A nanobody interface on a YugN family protein

A loop proline, cradled by several binder side chains and neighboured by aspartates, marked the site studied on the target, a YugN family protein from Cohnella. Structures and binding effects alike were predicted from modelled interfaces rather than measured.

Target sequence: MLLENTGLVGVRSDLGHLDDSCDKLGFVRWQWEYRRATYDLKLHDRPSGNDYFLRMATRAIEGKLENPDAVLEIESVYIGRATFPHGMEYESKIPDAVMGIANQRMQELKKLLS

Starting nanobody: QVQLVESGGGLVQPGGSLRLSCVASGFTISGFIMNWFRQAPGKEREFVAGVAPGASRLYYADSVKGRFTVSRDDAKNTVYLQMNSLKPEDTGVYYCKRSSTRRVPGLWGQGTQVTVSS

Folding the sequences together gives this model.
Amino acid sequence: MLLENTGLVGVRSDLGHLDDSCDKLGFVRWQWEYRRATYDLKLHDRPSGNDYFLRMATRAIEGKLENPDAVLEIESVYIGRATFPHGMEYESKIPDAVMGIANQRMQELKKLLS
Amino acid sequence: QVQLVESGGGLVQPGGSLRLSCVASGFTISGFIMNWFRQAPGKEREFVAGVAPGASRLYYADSVKGRFTVSRDDAKNTVYLQMNSLKPEDTGVYYCKRSSTRRVPGLWGQGTQVTVSS
């Protein structure tokens, strides 16, 4: 599920500050390319036993992801249900409790980045 | 006055090692990301390595990964770069840099020459 109007899309930060801010909030950075990375937050839903990931897709607009002075832009924010063994699906409704935690973490991140 | 002073550069043969130091004065490094950059003649200055506050994260250029180690000693207000398995391509002036923050600008040192040649 794509999350629009989060206030995070288009936000720019250097890699060092984004890493520090995201680490404080429990995000883990994943990198597949020199100029793209995602920041993933795992959210567990106790009633269903399902796991969900809040994911921020980012792109380096200046420098490379090896340099903490590189400037990243958040391109999109989305949330999905983890599927076995390593997949994600976006069609299931996200539980209200999971969305509540996701919104809280995004608000905290906006504060750290502002 | 606020400054960074690099030392430990020199002439070394390929495969050799050097350890660079960067001593900060006029501010404490504890809250800053501290970095090493290098510049060869006729080339742009390039990132080499960086270390976050508390050494919580280490950053390396792909070209030096596995050969160079960045570290900090906040008690001595000093940053280090251990350079092993040096290659002629590592030749250049090595600069220490304090990353900027939202309220504090970045700061460059004056550099130390490293020459890797047989």

Numbering ran sequentially along each chain, not by an antibody scheme. The proline, target Pro68, lay against binder Ile33 in CDR1, Phe47 in the framework and Tyr59 in CDR2. All mutations were made in the binder, each variant deriving from the best design so far, the template.

The first variant combined Arg57 to Tyr, Tyr59 to Trp and Arg102 to Val. In CDR2, Arg57 had formed salt bridges with target Asp19 and Asp23, and Tyr59 a hydrogen bond to Asp19; in CDR3, Arg102 had bonded to the backbone of target Ser114. The variant was predicted to bind far worse. No reliable pose emerged, perhaps because the target's acidic helix had lost its partners.

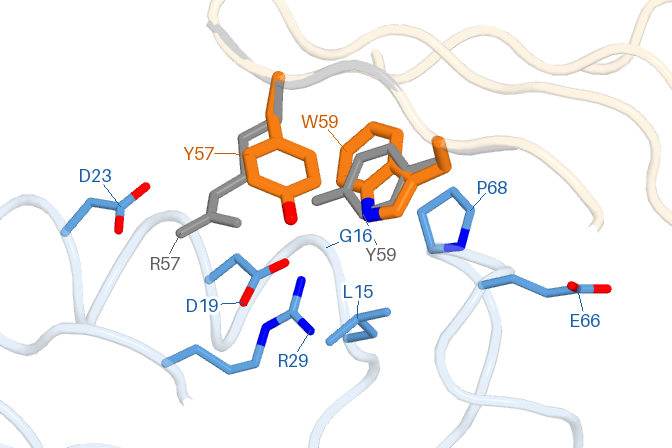
Arg57 to Tyr and Tyr59 to Trp laid onto the template's pose, with old side chains gray, new ones orange and target residues, including Asp19 and Asp23, blue. Dashes in these pictures mark polar contacts in a single prediction; the text goes by what most predictions agree on, which may be fewer bonds.

Ile33 to Phe, Lys97 to Phe and Arg102 to Tyr altered packing against target Gly16 and Pro68, a CDR3 salt bridge to target Asp69, and the Ser114 contact. They rendered the modelled binder far less potent. Its position was uncertain; aromatic rings presumably could not replace the charge pairing.

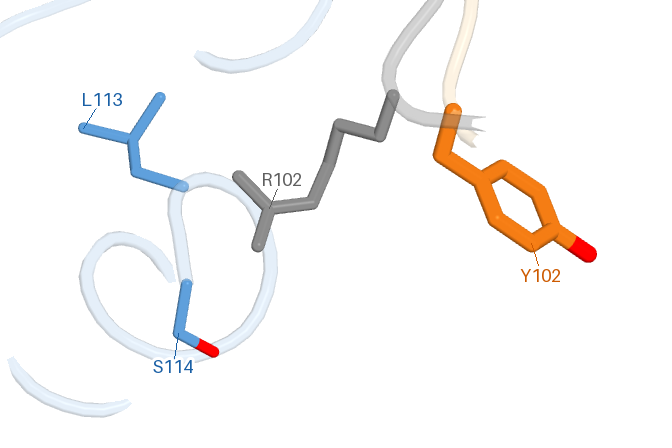
Arg102 to Tyr on the template's pose, near target Leu113 and Ser114.

Arg57 to Tyr and Tyr59 to Phe changed both partners of target Asp19, while Ser99 to Met replaced a CDR3 residue hydrogen-bonded to target Asp69. Our model suggested that they greatly hindered recognition. The binder could not be placed securely, plausibly because polar contacts to both helix and loop were removed.

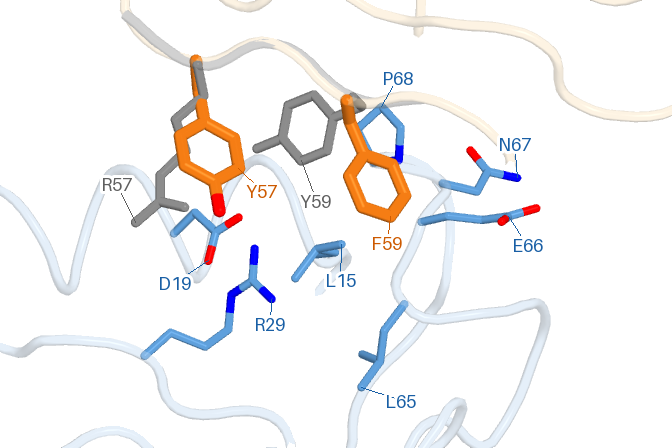
Arg57 to Tyr and Tyr59 to Phe on the template's pose, near target Asp19 and Pro68.

Ser100 to Ala changed a CDR3 residue with no persistent target contact. Our model estimated that it boosted binding, and the variant became the template. Alanine also lacked a steady partner, so contacts did not explain the gain.

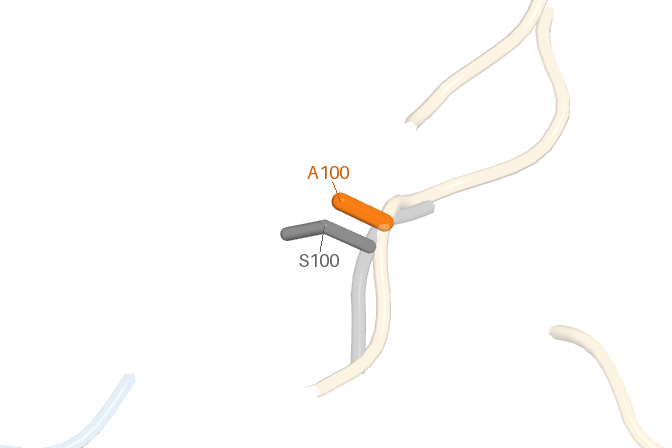
Ser100 to Ala, with no target residue close enough to draw.

Ile33 to Leu, Arg57 to Phe and Tyr59 to Gly altered residues that together covered target Leu15, Gly16, Asp19 and Pro68. Binding was expected to decrease sharply relative to the template. No convincing complex resulted, possibly reflecting the loss of both a charge and a packing ring.

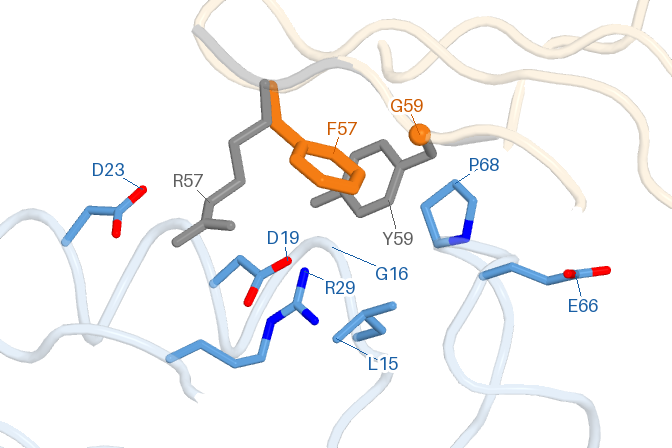
Arg57 to Phe and Tyr59 to Gly on the template's pose, near target Leu15, Asp19 and Pro68.

Arg102 to Pro replaced a residue now hydrogen-bonded to the backbone of target Leu113 and Ser114. According to the prediction, this variant bound worse than the template. Proline, which cannot donate hydrogen bonds, kept no lasting contact, a likely reason for the decline.

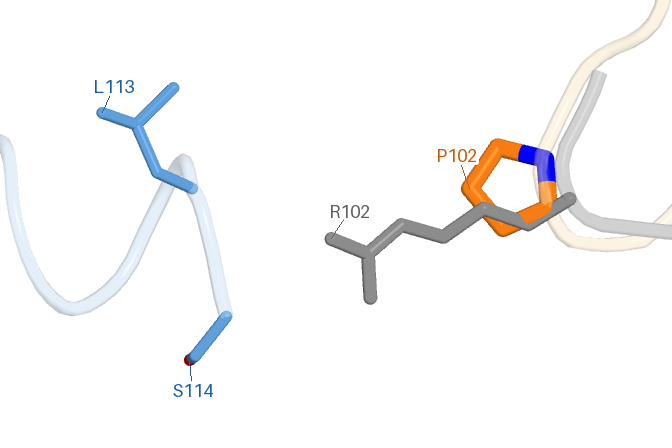
Arg102 to Pro, near target Leu113 and Ser114.

Arg102 to Pro recurred with Val104 to Ile and Gly106 to Pro in CDR3; only the arginine had steadily engaged the target. Predicted binding was again worse. Pro102 merely grazed target His17 and the other two remained unengaged, apparently leaving the lost backbone bonds uncompensated.

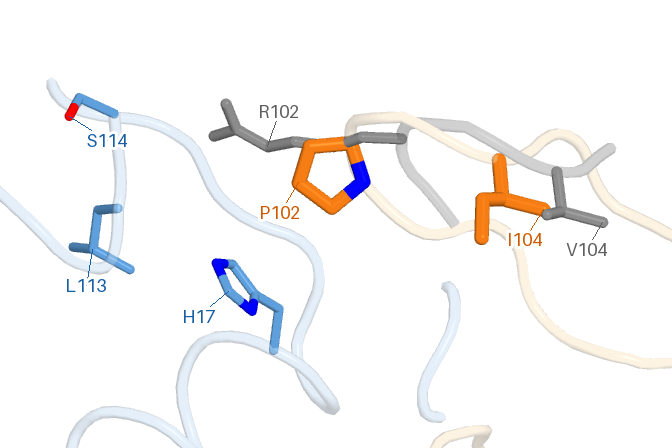
Arg102 to Pro and Val104 to Ile, with target His17, Leu113 and Ser114.

Arg57 to Trp, Ser99 to Asn and Arg102 to Glu changed partners of the target's acidic helix, Asp69 and terminal backbone, respectively. They left the binder far less potent in the model. Its pose was unresolved, and the loss of positive charge probably suited this acidic site poorly.

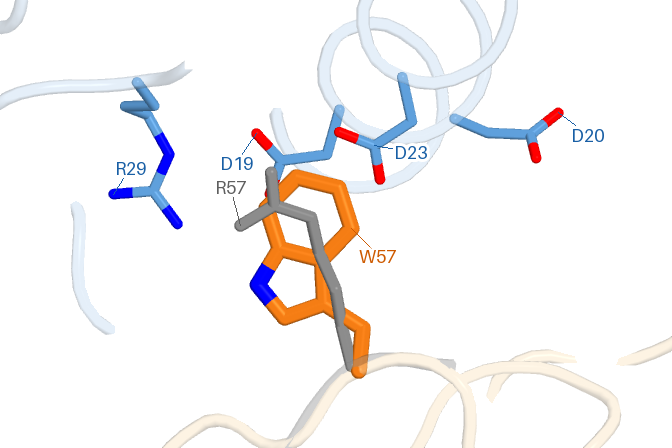
Arg57 to Trp on the template's pose, near target Asp19 and Asp23.

Asn35 to Ser, at a CDR1 position brushing target Pro68 and Asp69, accompanied Ser99 to Tyr and Arg102 to His, which altered hydrogen-bonding residues. Our model suggested severely impaired recognition. No dependable arrangement appeared; tyrosine may have been too bulky beside Asp69, though its effect was not isolated.

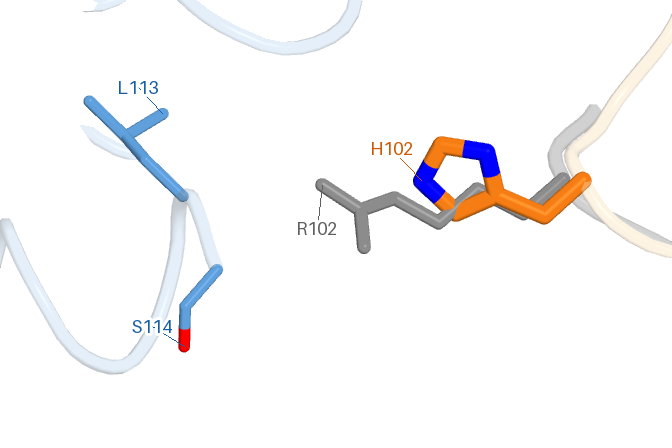
Arg102 to His on the template's pose, near target Leu113 and Ser114.

Arg57 to Ser, Tyr59 to Phe and Lys97 to Arg changed contacts with target Asp19, Asp23 and Asp69. Our model estimated that binding diminished greatly. The binder lacked a credible pose, and keeping the charge at position 97 seemingly could not offset losses at the helix.

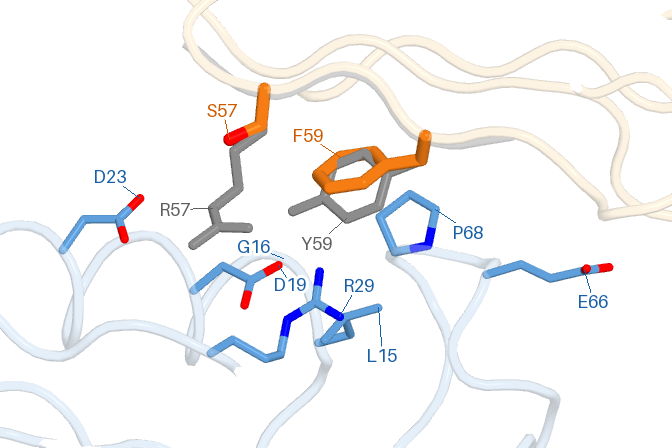
Arg57 to Ser and Tyr59 to Phe on the template's pose, near target Asp19 and Asp23.

Tyr59 to Glu, Ser99 to Gly and Arg102 to Thr replaced residues hydrogen-bonded to the target's Asp19, Asp69 and terminal backbone. Binding was expected to fall far below the template's. Placement was unreliable, and repulsion between the new glutamate and target Asp19 may have contributed.

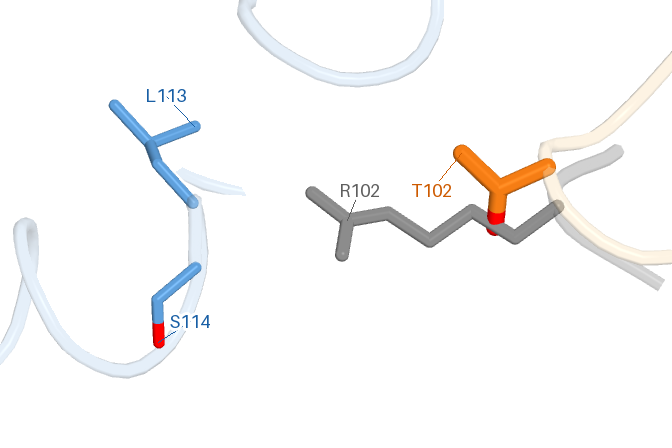
Arg102 to Thr on the template's pose, near target Leu113 and Ser114.

Ser99 to Asn, alone, exchanged the hydroxyl bonded to target Asp69 for an amide. According to the prediction, the variant bound far worse. No trustworthy pose remained although asparagine can also donate hydrogen bonds, suggesting that serine's size and geometry mattered.

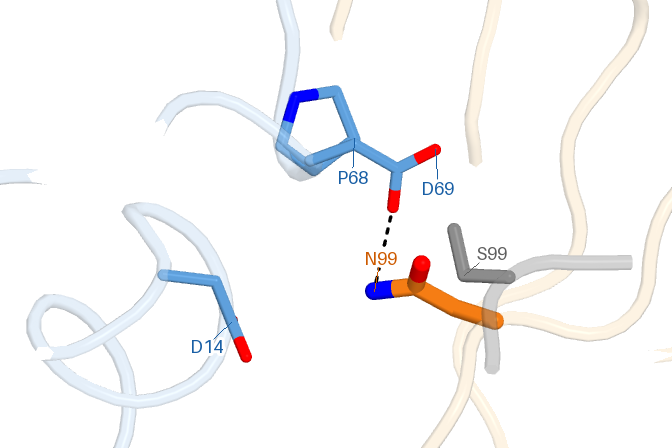
Ser99 to Asn, near target Asp14, Pro68 and Asp69.

Pro53 to Ala in CDR2, with Ala100 to Arg and Gly106 to Pro in CDR3, changed positions lacking steady target contacts. The variant was predicted to bind better, and all three mutations entered the template. Arg100 formed a salt bridge with Asp14 on a target strand and a hydrogen bond to the backbone of target Asp69, while Ala53 and Pro106 stayed unengaged. The new bonds offered a plausible explanation, but this variant could not separate the mutations' effects.

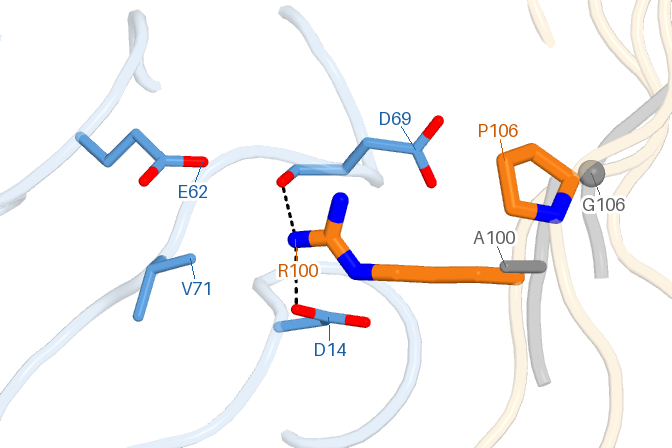
Ala100 to Arg and Gly106 to Pro, with target Asp14 and Asp69.

Arg57 to His, Lys97 to Arg and Arg100 to Ser altered the salt bridges to target Asp19, Asp23, Asp69 and Asp14. They rendered the modelled binder much less potent. Its orientation was uncertain, perhaps because serine and a mostly neutral histidine pair weakly with carboxylates.

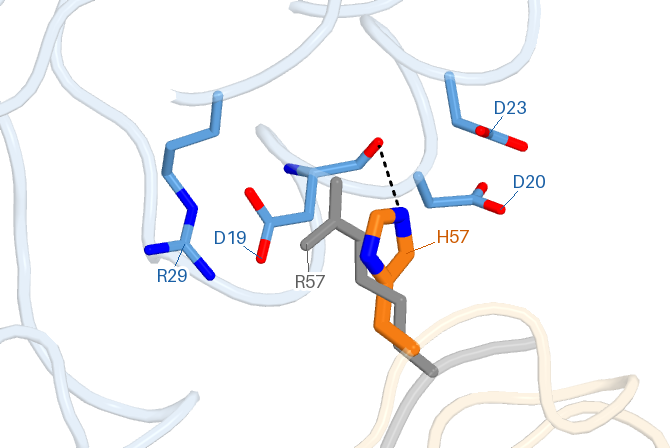
Arg57 to His, near target Asp19 and Asp23.

Arg57 to His, Tyr59 to His and Arg100 to His replaced the partners of target Asp19, Asp23 and Asp14. Our model suggested that recognition suffered greatly. No well-defined complex emerged; histidine probably lacked the reach of the original residues and the charge of the arginines.

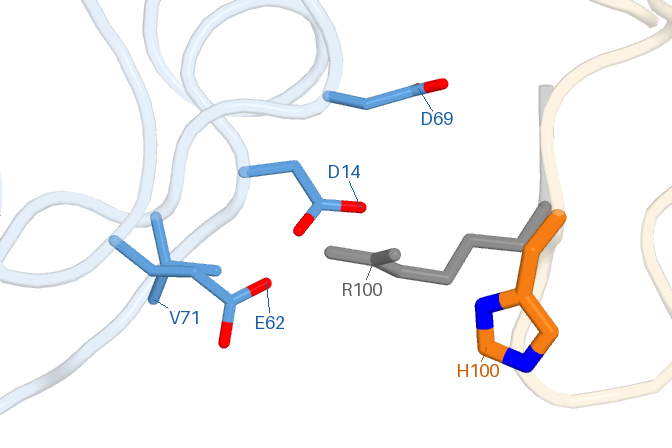
Arg100 to His on the template's pose, near target Asp14 and Asp69.

Arg100 to Gly removed the side chain linking target Asp14 and the Asp69 backbone. Our model estimated a large loss of binding. Glycine only skimmed Asp14, implying that the arginine's bonds mattered, although added loop flexibility might also have contributed.

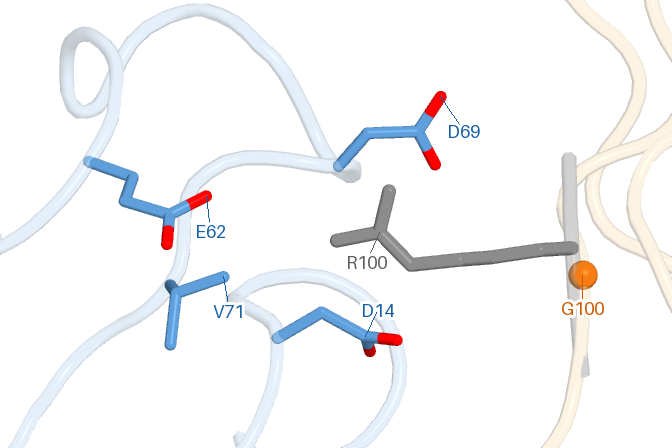
Arg100 to Gly, near target Asp14 and Asp69.

Asn35 to Thr, Arg100 to Ala and Arg102 to Tyr altered a glancing contact with the target loop, the bridge to target Asp14 and a bond to the backbone of target Leu113. Binding was expected to drop steeply. The pose became indeterminate, and since an earlier template had tolerated Ala100, the other mutations probably shared responsibility.

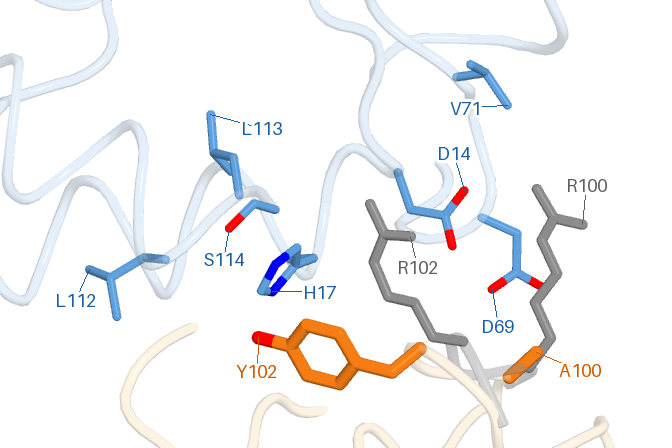
Arg100 to Ala and Arg102 to Tyr, near target Asp14, Asp69 and Leu113.

Tyr59 to Phe deleted only the hydroxyl from a residue that rested on target Leu15 and Pro68 and bonded to Asp19. According to the prediction, the variant bound far worse than the template. The ring kept its packing, pointing to the missing hydrogen bond as the cause.

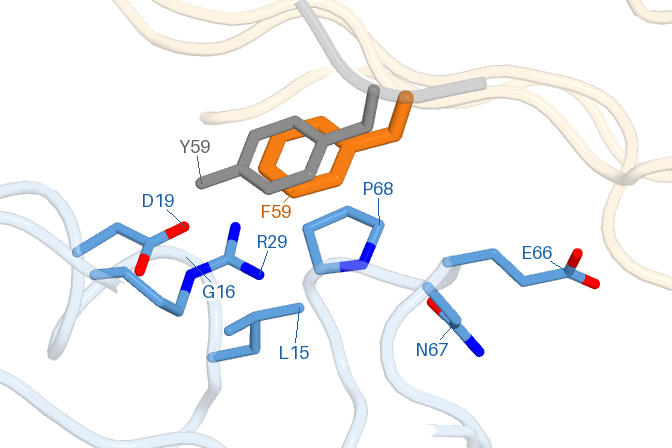
Tyr59 to Phe, near target Leu15, Asp19 and Pro68.

Arg100 to Ser restored the starting residue at the position engaging target Asp14 and Asp69. The variant bound far worse in the model. Serine scarcely reached Asp14, suggesting that a short, neutral donor could not substitute for a long, charged one.

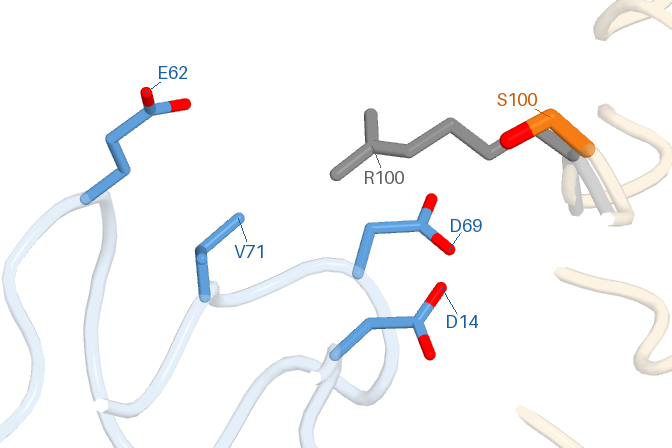
Arg100 to Ser, near target Asp14 and Asp69.

The best design thus differed from the start by Pro53 to Ala, Ser100 to Arg and Gly106 to Pro. It was predicted to bind far better than the starting nanobody, through a confidently modelled interface.

Final sequence: QVQLVESGGGLVQPGGSLRLSCVASGFTISGFIMNWFRQAPGKEREFVAGVAAGASRLYYADSVKGRFTVSRDDAKNTVYLQMNSLKPEDTGVYYCKRSRTRRVPPLWGQGTQVTVSS

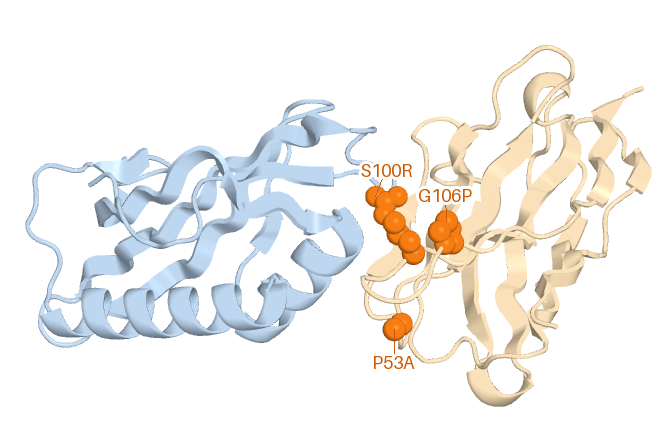
The final complex, with the target pale blue, the binder pale orange and side chains differing from the start as orange spheres.

Overall, the predictions favored a binder that met the target's aspartates with positive charges and well-placed hydroxyls. Single mutations supported binder Arg100 for reaching target Asp14, Tyr59 for combining ring packing with a bond to target Asp19, a compact Ser99 beside target Asp69 and, less strongly, Arg102 as a donor to the target's terminal backbone. Binder Arg57 and Lys97 supplied further salt bridges, and Ile33 nonpolar packing against target Pro68, but these were changed only in combinations; Phe47, also against that loop, was never varied. The predictions disfavored trading the charged and hydrogen-bonding residues for aromatic bulk or acidic groups, enlarging Ser99, shortening Arg100 or removing the hydroxyl of Tyr59.